The target was the ribonuclease P protein component from an Acidobacteriota bacterium.

Target sequence: MGGLKSAERLHSRAQFLVIYERGMKMHGRYMTLTALPNAQPFARLGITASRRLGGAVTRNRAKRLIREVFRRNKIAPGFDIVVIPKRELLGASLTALEADYRQILARSVHRARGAQRI

Starting minibinder sequence: QSPTVSMKIIGKSSKYQTLRVTVNGESFNLKAKRKTQEHIPAYKGIAKMAAEMGLSAEEVKEELEESVLEIEDQFEELDEENGGKYSDLNQ

All structures and binding effects described here were computed, and only experiments could confirm them.

In round 1, our calculations indicated that Glu66Asp+Gln74Gly+Phe75Ser strongly disfavored complex formation relative to the parent, the starting design. On binder helix 2, Gln74 had lain against target Phe16 and hydrogen-bonded to Thr48, while Phe75 had covered target Arg13, Phe16 and Leu17. Binder Glu66 had no lasting partner. The mutant could not be placed reliably, perhaps because glycine and serine left this largely nonpolar patch uncovered.

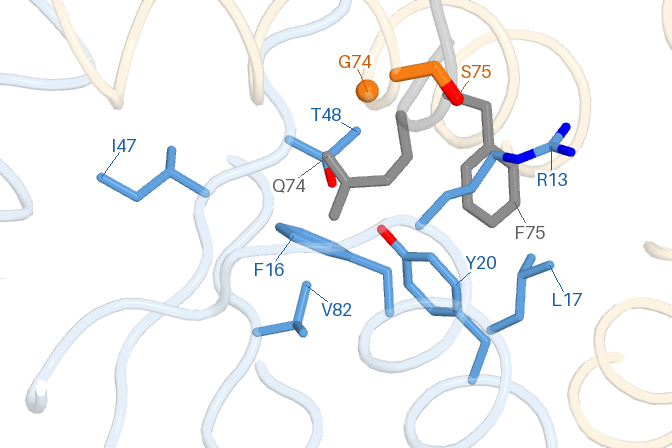
Phe75Ser and Gln74Gly, with old side chains in gray, new ones in orange, and target residues including Arg13, Phe16, Leu17 and Thr48 in blue. Only one of the repeated predictions is pictured each time, with dashes for its possible hydrogen bonds; some don't hold up in repeat predictions, and the text doesn't count them.

In round 2, the binder carrying Ala42Ile+Ile71Leu+Asp73Phe fell far short of the parent in predicted binding. Binder Ala42, on helix 1, and Ile71, on helix 2, had both met target Tyr20, and binder Asp73 had hydrogen-bonded to target Ser50. No dependable complex emerged, so crowding around the tyrosine could not be distinguished from loss of the polar contact.

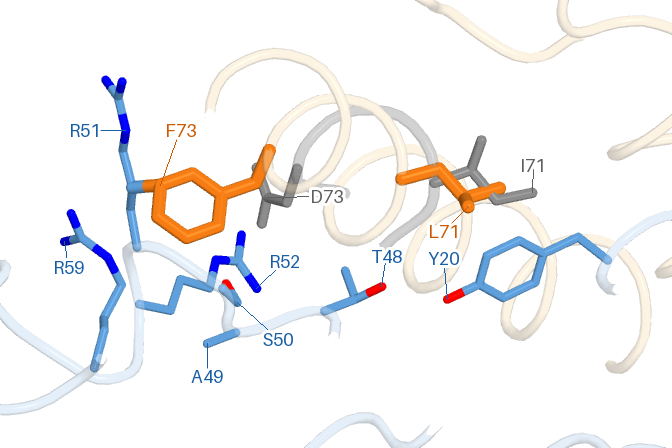
Asp73Phe and Ile71Leu with target Tyr20, Ser50, Arg51 and Arg52.

Engineered into the parent in round 3, Glu63Asp+Phe75Ala+Leu78Ala greatly loosened modelled binding. The alanines removed large hydrophobic side chains that had rested on target His11, Ser12, Arg13, Phe16 and Leu17, and the aspartate shortened a side chain that had formed a salt bridge with target Lys25. The binder's position became uncertain.

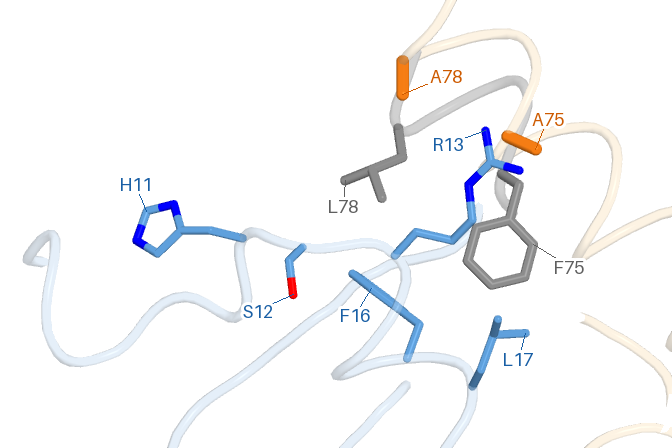
Phe75Ala and Leu78Ala with target His11, Ser12, Arg13, Phe16 and Leu17.

With Leu55Ala in round 4, the predicted hold of the binder on the target tightened. Neither side chain at this loop position made sustained contact with the target, but binder Gln74 gained packing and a hydrogen bond with target Tyr20. The benefit was presumably indirect, and this design became the parent.

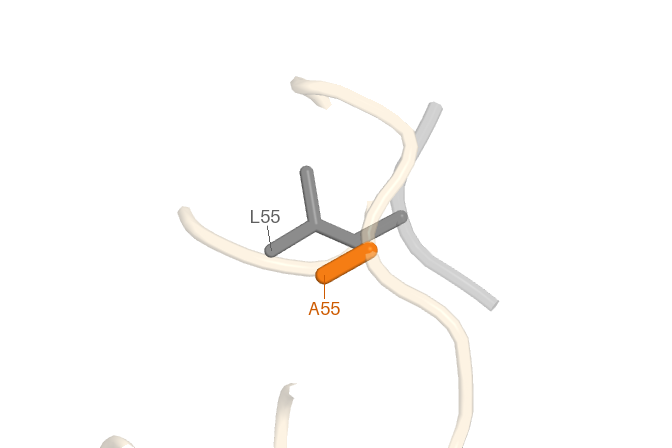
Leu55Ala, with no target residue near enough to be drawn.

In round 5, the calculations indicated that Phe75Val strongly disfavored complex formation. Without the binder's aromatic ring against target Arg13, Phe16 and Leu17, no convincing bound arrangement remained. This single mutation suggested that hydrophobicity alone was insufficient: valine has much less reach, and its branching also suits a helix poorly.

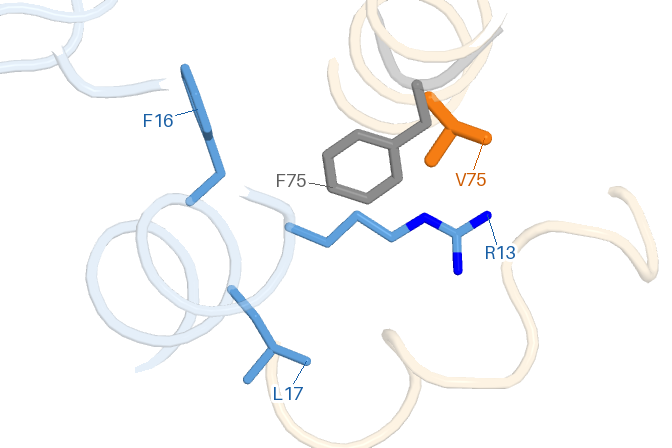
Phe75Val with target Arg13, Phe16 and Leu17.

In round 6, the binder carrying Arg20Lys+Leu69Glu+Gln74Val underperformed the parent in computed binding. Binder Val74 still touched target Phe16 and Thr48 but lacked the glutamine's hydrogen bonds to target Tyr20 and Thr48. That loss plausibly outweighed a new salt bridge from binder Glu69 to target Arg52. Binder position 20, on a strand, made no persistent contact in either form.

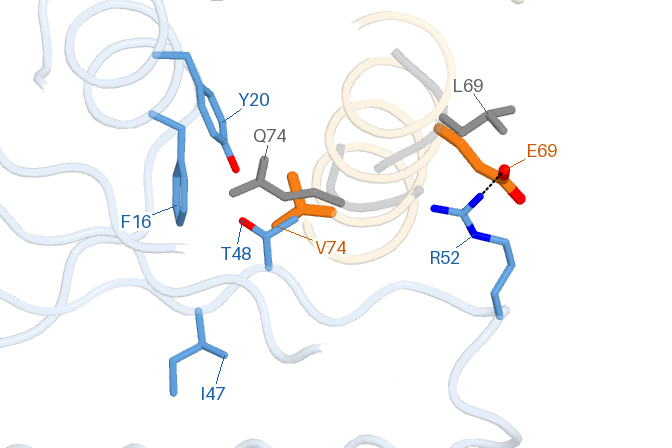
Gln74Val and Leu69Glu with target Phe16, Tyr20, Thr48 and Arg52.

Introduced in round 7, Glu66Ile sharply loosened predicted binding. Binder Glu66, on helix 2, had only grazed target Arg52, yet the mutant had no trustworthy placement. The contacts did not explain so large an effect.

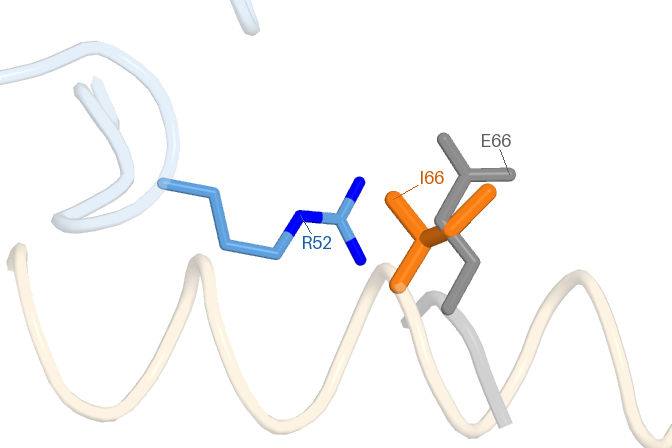
Glu66Ile with target Arg52.

With Ser2Leu+Met49Asn+Leu69Glu in round 8, the modelled hold on the target tightened greatly. On binder helix 1, Met49 had leaned on target Met24, whereas Asn49 lay against target Lys25 and hydrogen-bonded to its backbone and to target Arg111. An amide can both donate and accept hydrogen bonds, which suits such a site. Target Arg111 also gained a salt bridge with binder Glu52 and packing with binder Met53.

Binder Glu69 again paired with target Arg52, which the leucine had only brushed, and binder loop position 2 had no stable contact before or after. No mutation could be credited alone, and all three were carried into the new parent.

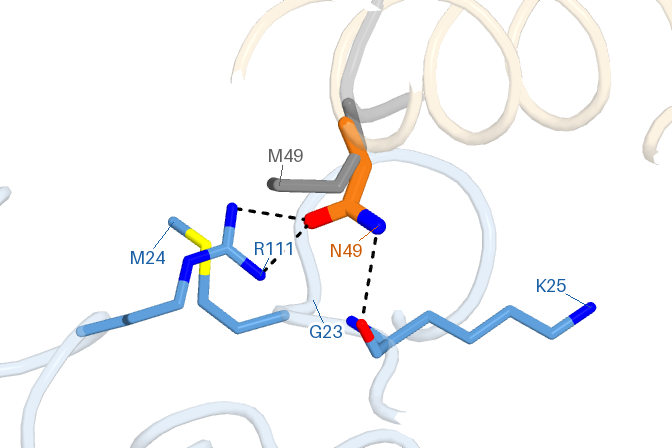
Met49Asn with target Gly23, Met24, Lys25 and Arg111.

In round 9, our calculations indicated that Gly45Pro strongly disfavored complex formation. The glycine had skimmed target Tyr20 and Glu21. Proline pressed against that glutamate, but binder Pro41 lost its own contact with it, and binder Asn49 lost its grip on target Lys25. Proline lacks the backbone NH that a helix relies on, so it may have distorted helix 1.

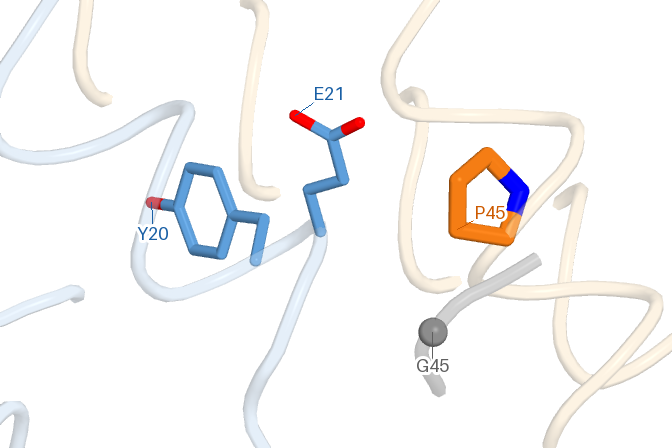
Gly45Pro with target Tyr20 and Glu21.

In round 10, the binder carrying Ala42Lys was predicted to bind far less well than the parent. The alanine had nestled against target Tyr20, while lysine reached target Leu17 and formed a salt bridge with target Glu21. The binder shifted, separating its Asn49 from target Lys25. A long side chain apparently did not fit the original arrangement, despite its complementary charge.

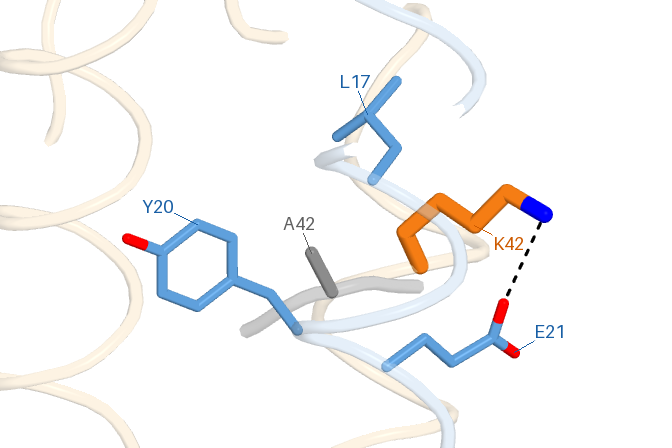
Ala42Lys with target Leu17, Tyr20 and Glu21.

Built into the parent in round 11, Gly45Glu+Glu52Arg+Glu70Ala greatly loosened computed binding. Binder Glu45 sat against the like-charged target Glu21, and binder positions 52 and 70 gave up their salt bridges to target Arg111 and Arg52, respectively. Binder Asn49 also lost its hydrogen bonds. Any of these changes could have contributed.

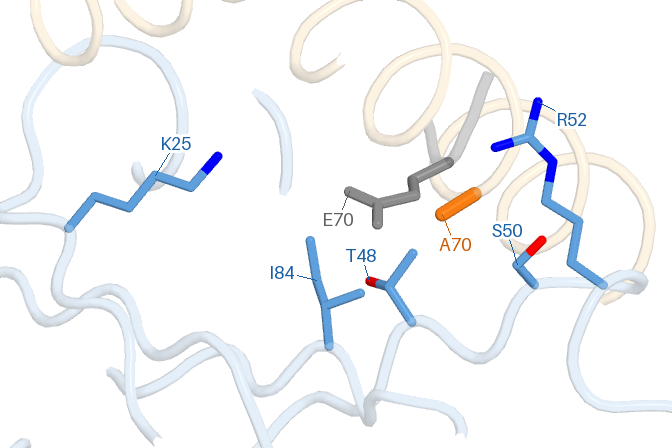
Glu70Ala with target Lys25, Ser50, Arg52 and Ile84.

With Ala42Leu+Glu66Asp+Gln74Val in round 12, the expected hold on the target loosened severely. The mutations added bulk beside target Tyr20, shortened an acid that had paired with target Arg52, and removed the amide that had bonded to target Tyr20 and Thr48. The complex was too uncertain to reveal new contacts.

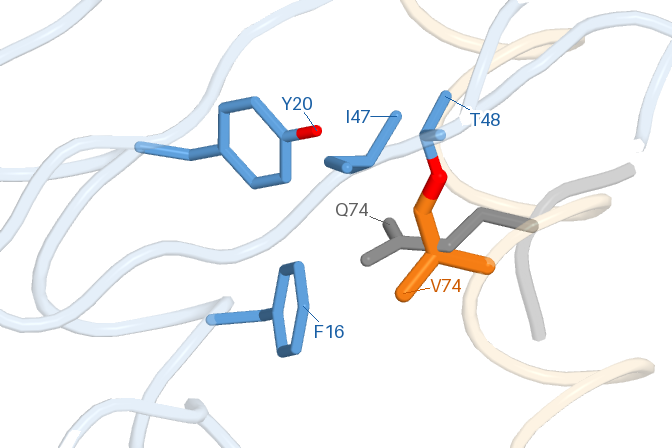
Gln74Val with target Phe16, Tyr20, Ile47 and Thr48.

In round 13, the calculations indicated that Pro41Ile+Asn49Gln+Glu69Ser strongly disfavored complex formation. Binder Gln49 bonded to the backbone of target Gly23 and Lys25 but not to target Arg111, which also lost its salt bridge with binder Glu52. Binder Ile41 still met target Glu21, and binder Ser69 replaced the salt bridge to target Arg52 with a hydrogen bond. The longer amide may have misaligned helix 1, although it was not tested alone.

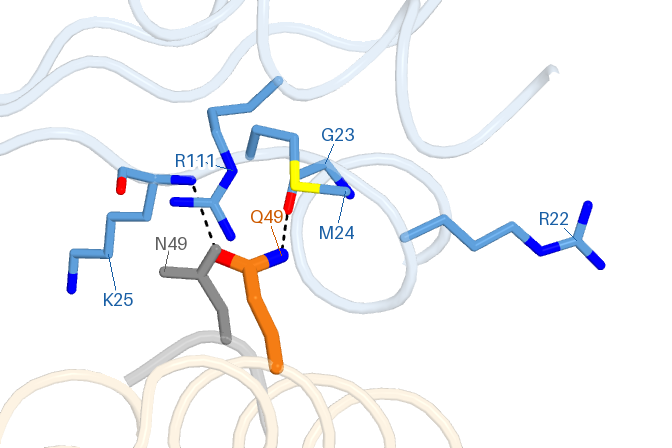
Asn49Gln with target Gly23, Met24, Lys25 and Arg111.

In round 14, the binder carrying Asp73Gln roughly matched the parent in predicted binding. Glutamine kept the packing and backbone hydrogen bond with target Arg51 but lost the salt bridge to it and the hydrogen bond to target Ser50. A negative charge therefore seemed dispensable here. The parent was retained.

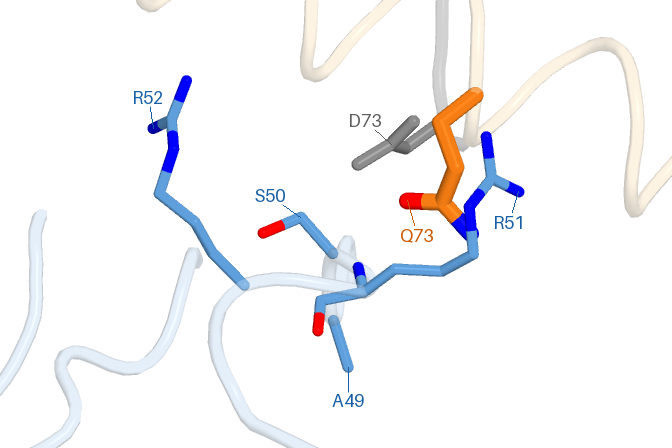
Asp73Gln with target Ser50, Arg51 and Arg52.

Engineered into the parent in round 15, Glu69Arg largely preserved modelled binding. The new arginine still lay against target Arg52 despite their like charges, and binder Asp73 lost its polar links to target Arg51. Tolerance of this reversal suggested that the salt bridge from binder position 69 contributed little. The mutation was not kept.

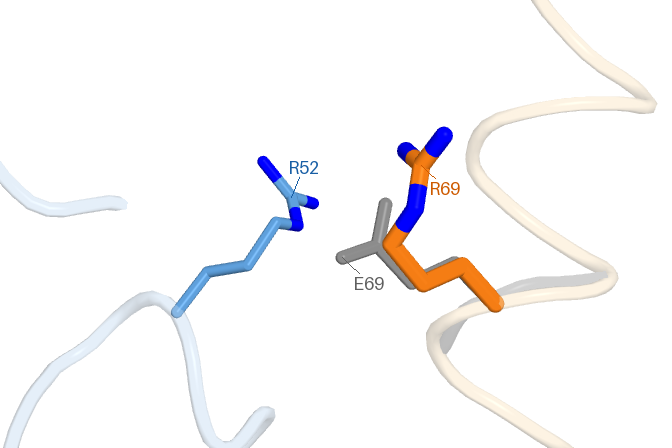
Glu69Arg with target Arg52.

With Glu66Pro+Glu69Tyr+Glu70Asp in round 16, the computed hold on the target was essentially unchanged. Binder positions 66 and 69 lost their salt bridges to target Arg52, but Asp70 kept its own and hydrogen-bonded to target Ser50, while the new tyrosine rested on both target residues. These contacts may have compensated, though they did not explain why helix 2 accepted proline where isoleucine had been so costly. The parent stayed the same.

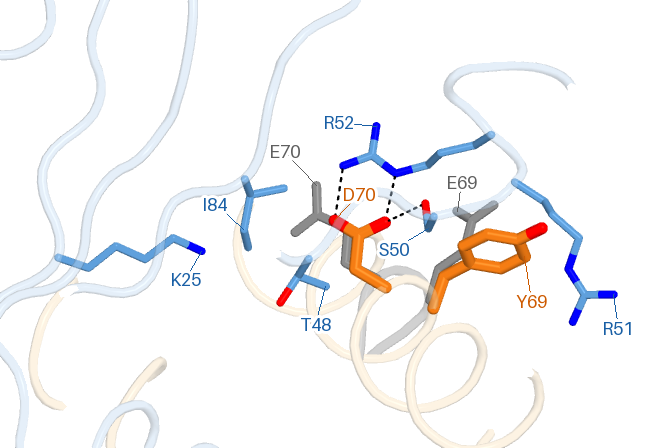
Glu70Asp and Glu69Tyr with target Ser50, Arg52 and Ile84.

In round 17, our calculations indicated that Met53Val strongly disfavored complex formation. The methionine had stretched from binder helix 1 across target Met26 and Arg111, whereas valine scarcely reached the arginine. Hydrogen bonds from binder Asn49 to target Lys25 and from binder Gln74 to target Tyr20 also disappeared, suggesting that the long side chain helped seat the wider interface.

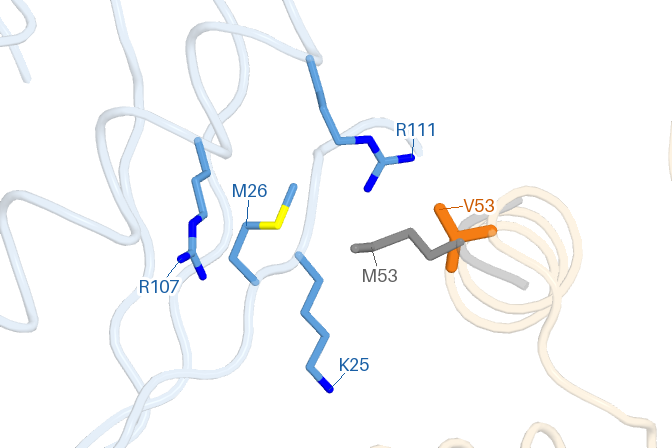
Met53Val with target Lys25, Met26, Arg107 and Arg111.

In round 18, the binder carrying Glu38Asp about equalled the parent in predicted binding. The shorter acid on helix 1 kept the salt bridge to target Arg13, so either length appeared to serve. It was not carried forward.

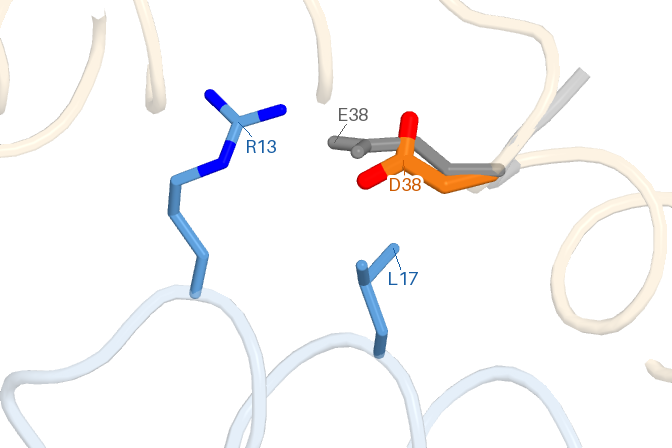
Glu38Asp with target Arg13 and Leu17.

The best design overall came from round 8. It carried Ser2Leu+Met49Asn+Leu55Ala+Leu69Glu, had a confidently modelled interface, and was predicted to bind far better than the starting design.

Final sequence: QLPTVSMKIIGKSSKYQTLRVTVNGESFNLKAKRKTQEHIPAYKGIAKNAAEMGASAEEVKEELEESVEEIEDQFEELDEENGGKYSDLNQ

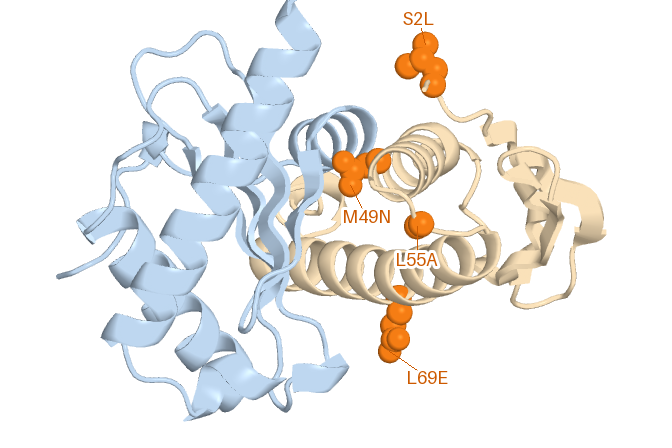
The whole final complex, with the target in pale blue, the binder in pale orange and side chains that differ from the start as orange spheres.

Taken together, the predictions favored a binder that presented two helices to this target. On helix 2, they favored a large aromatic residue at 75 against target Arg13, Phe16 and Leu17, and probably glutamine at 74 to hydrogen-bond with target Tyr20 and Thr48. On helix 1, they favored small residues at 42 and 45 beside target Tyr20 and Glu21, and a long, flexible hydrophobic residue at 53 against target Met26 and Arg111. Binder Asn49 and Glu52 also appeared well suited to the region around target Lys25 and Arg111, although they were only mutated in combinations.

Acidic binder residues complemented the target's many basic ones, but the models tolerated a shorter acid at 38, charge reversal at 69 and a neutral amide at 73. They disfavored shrinking binder Phe75 or Met53, enlarging Ala42, and placing proline at 45 or isoleucine at 66. A new salt bridge did not rescue predicted binding when it came with a shifted binder or the loss of Gln74's hydrogen bonds.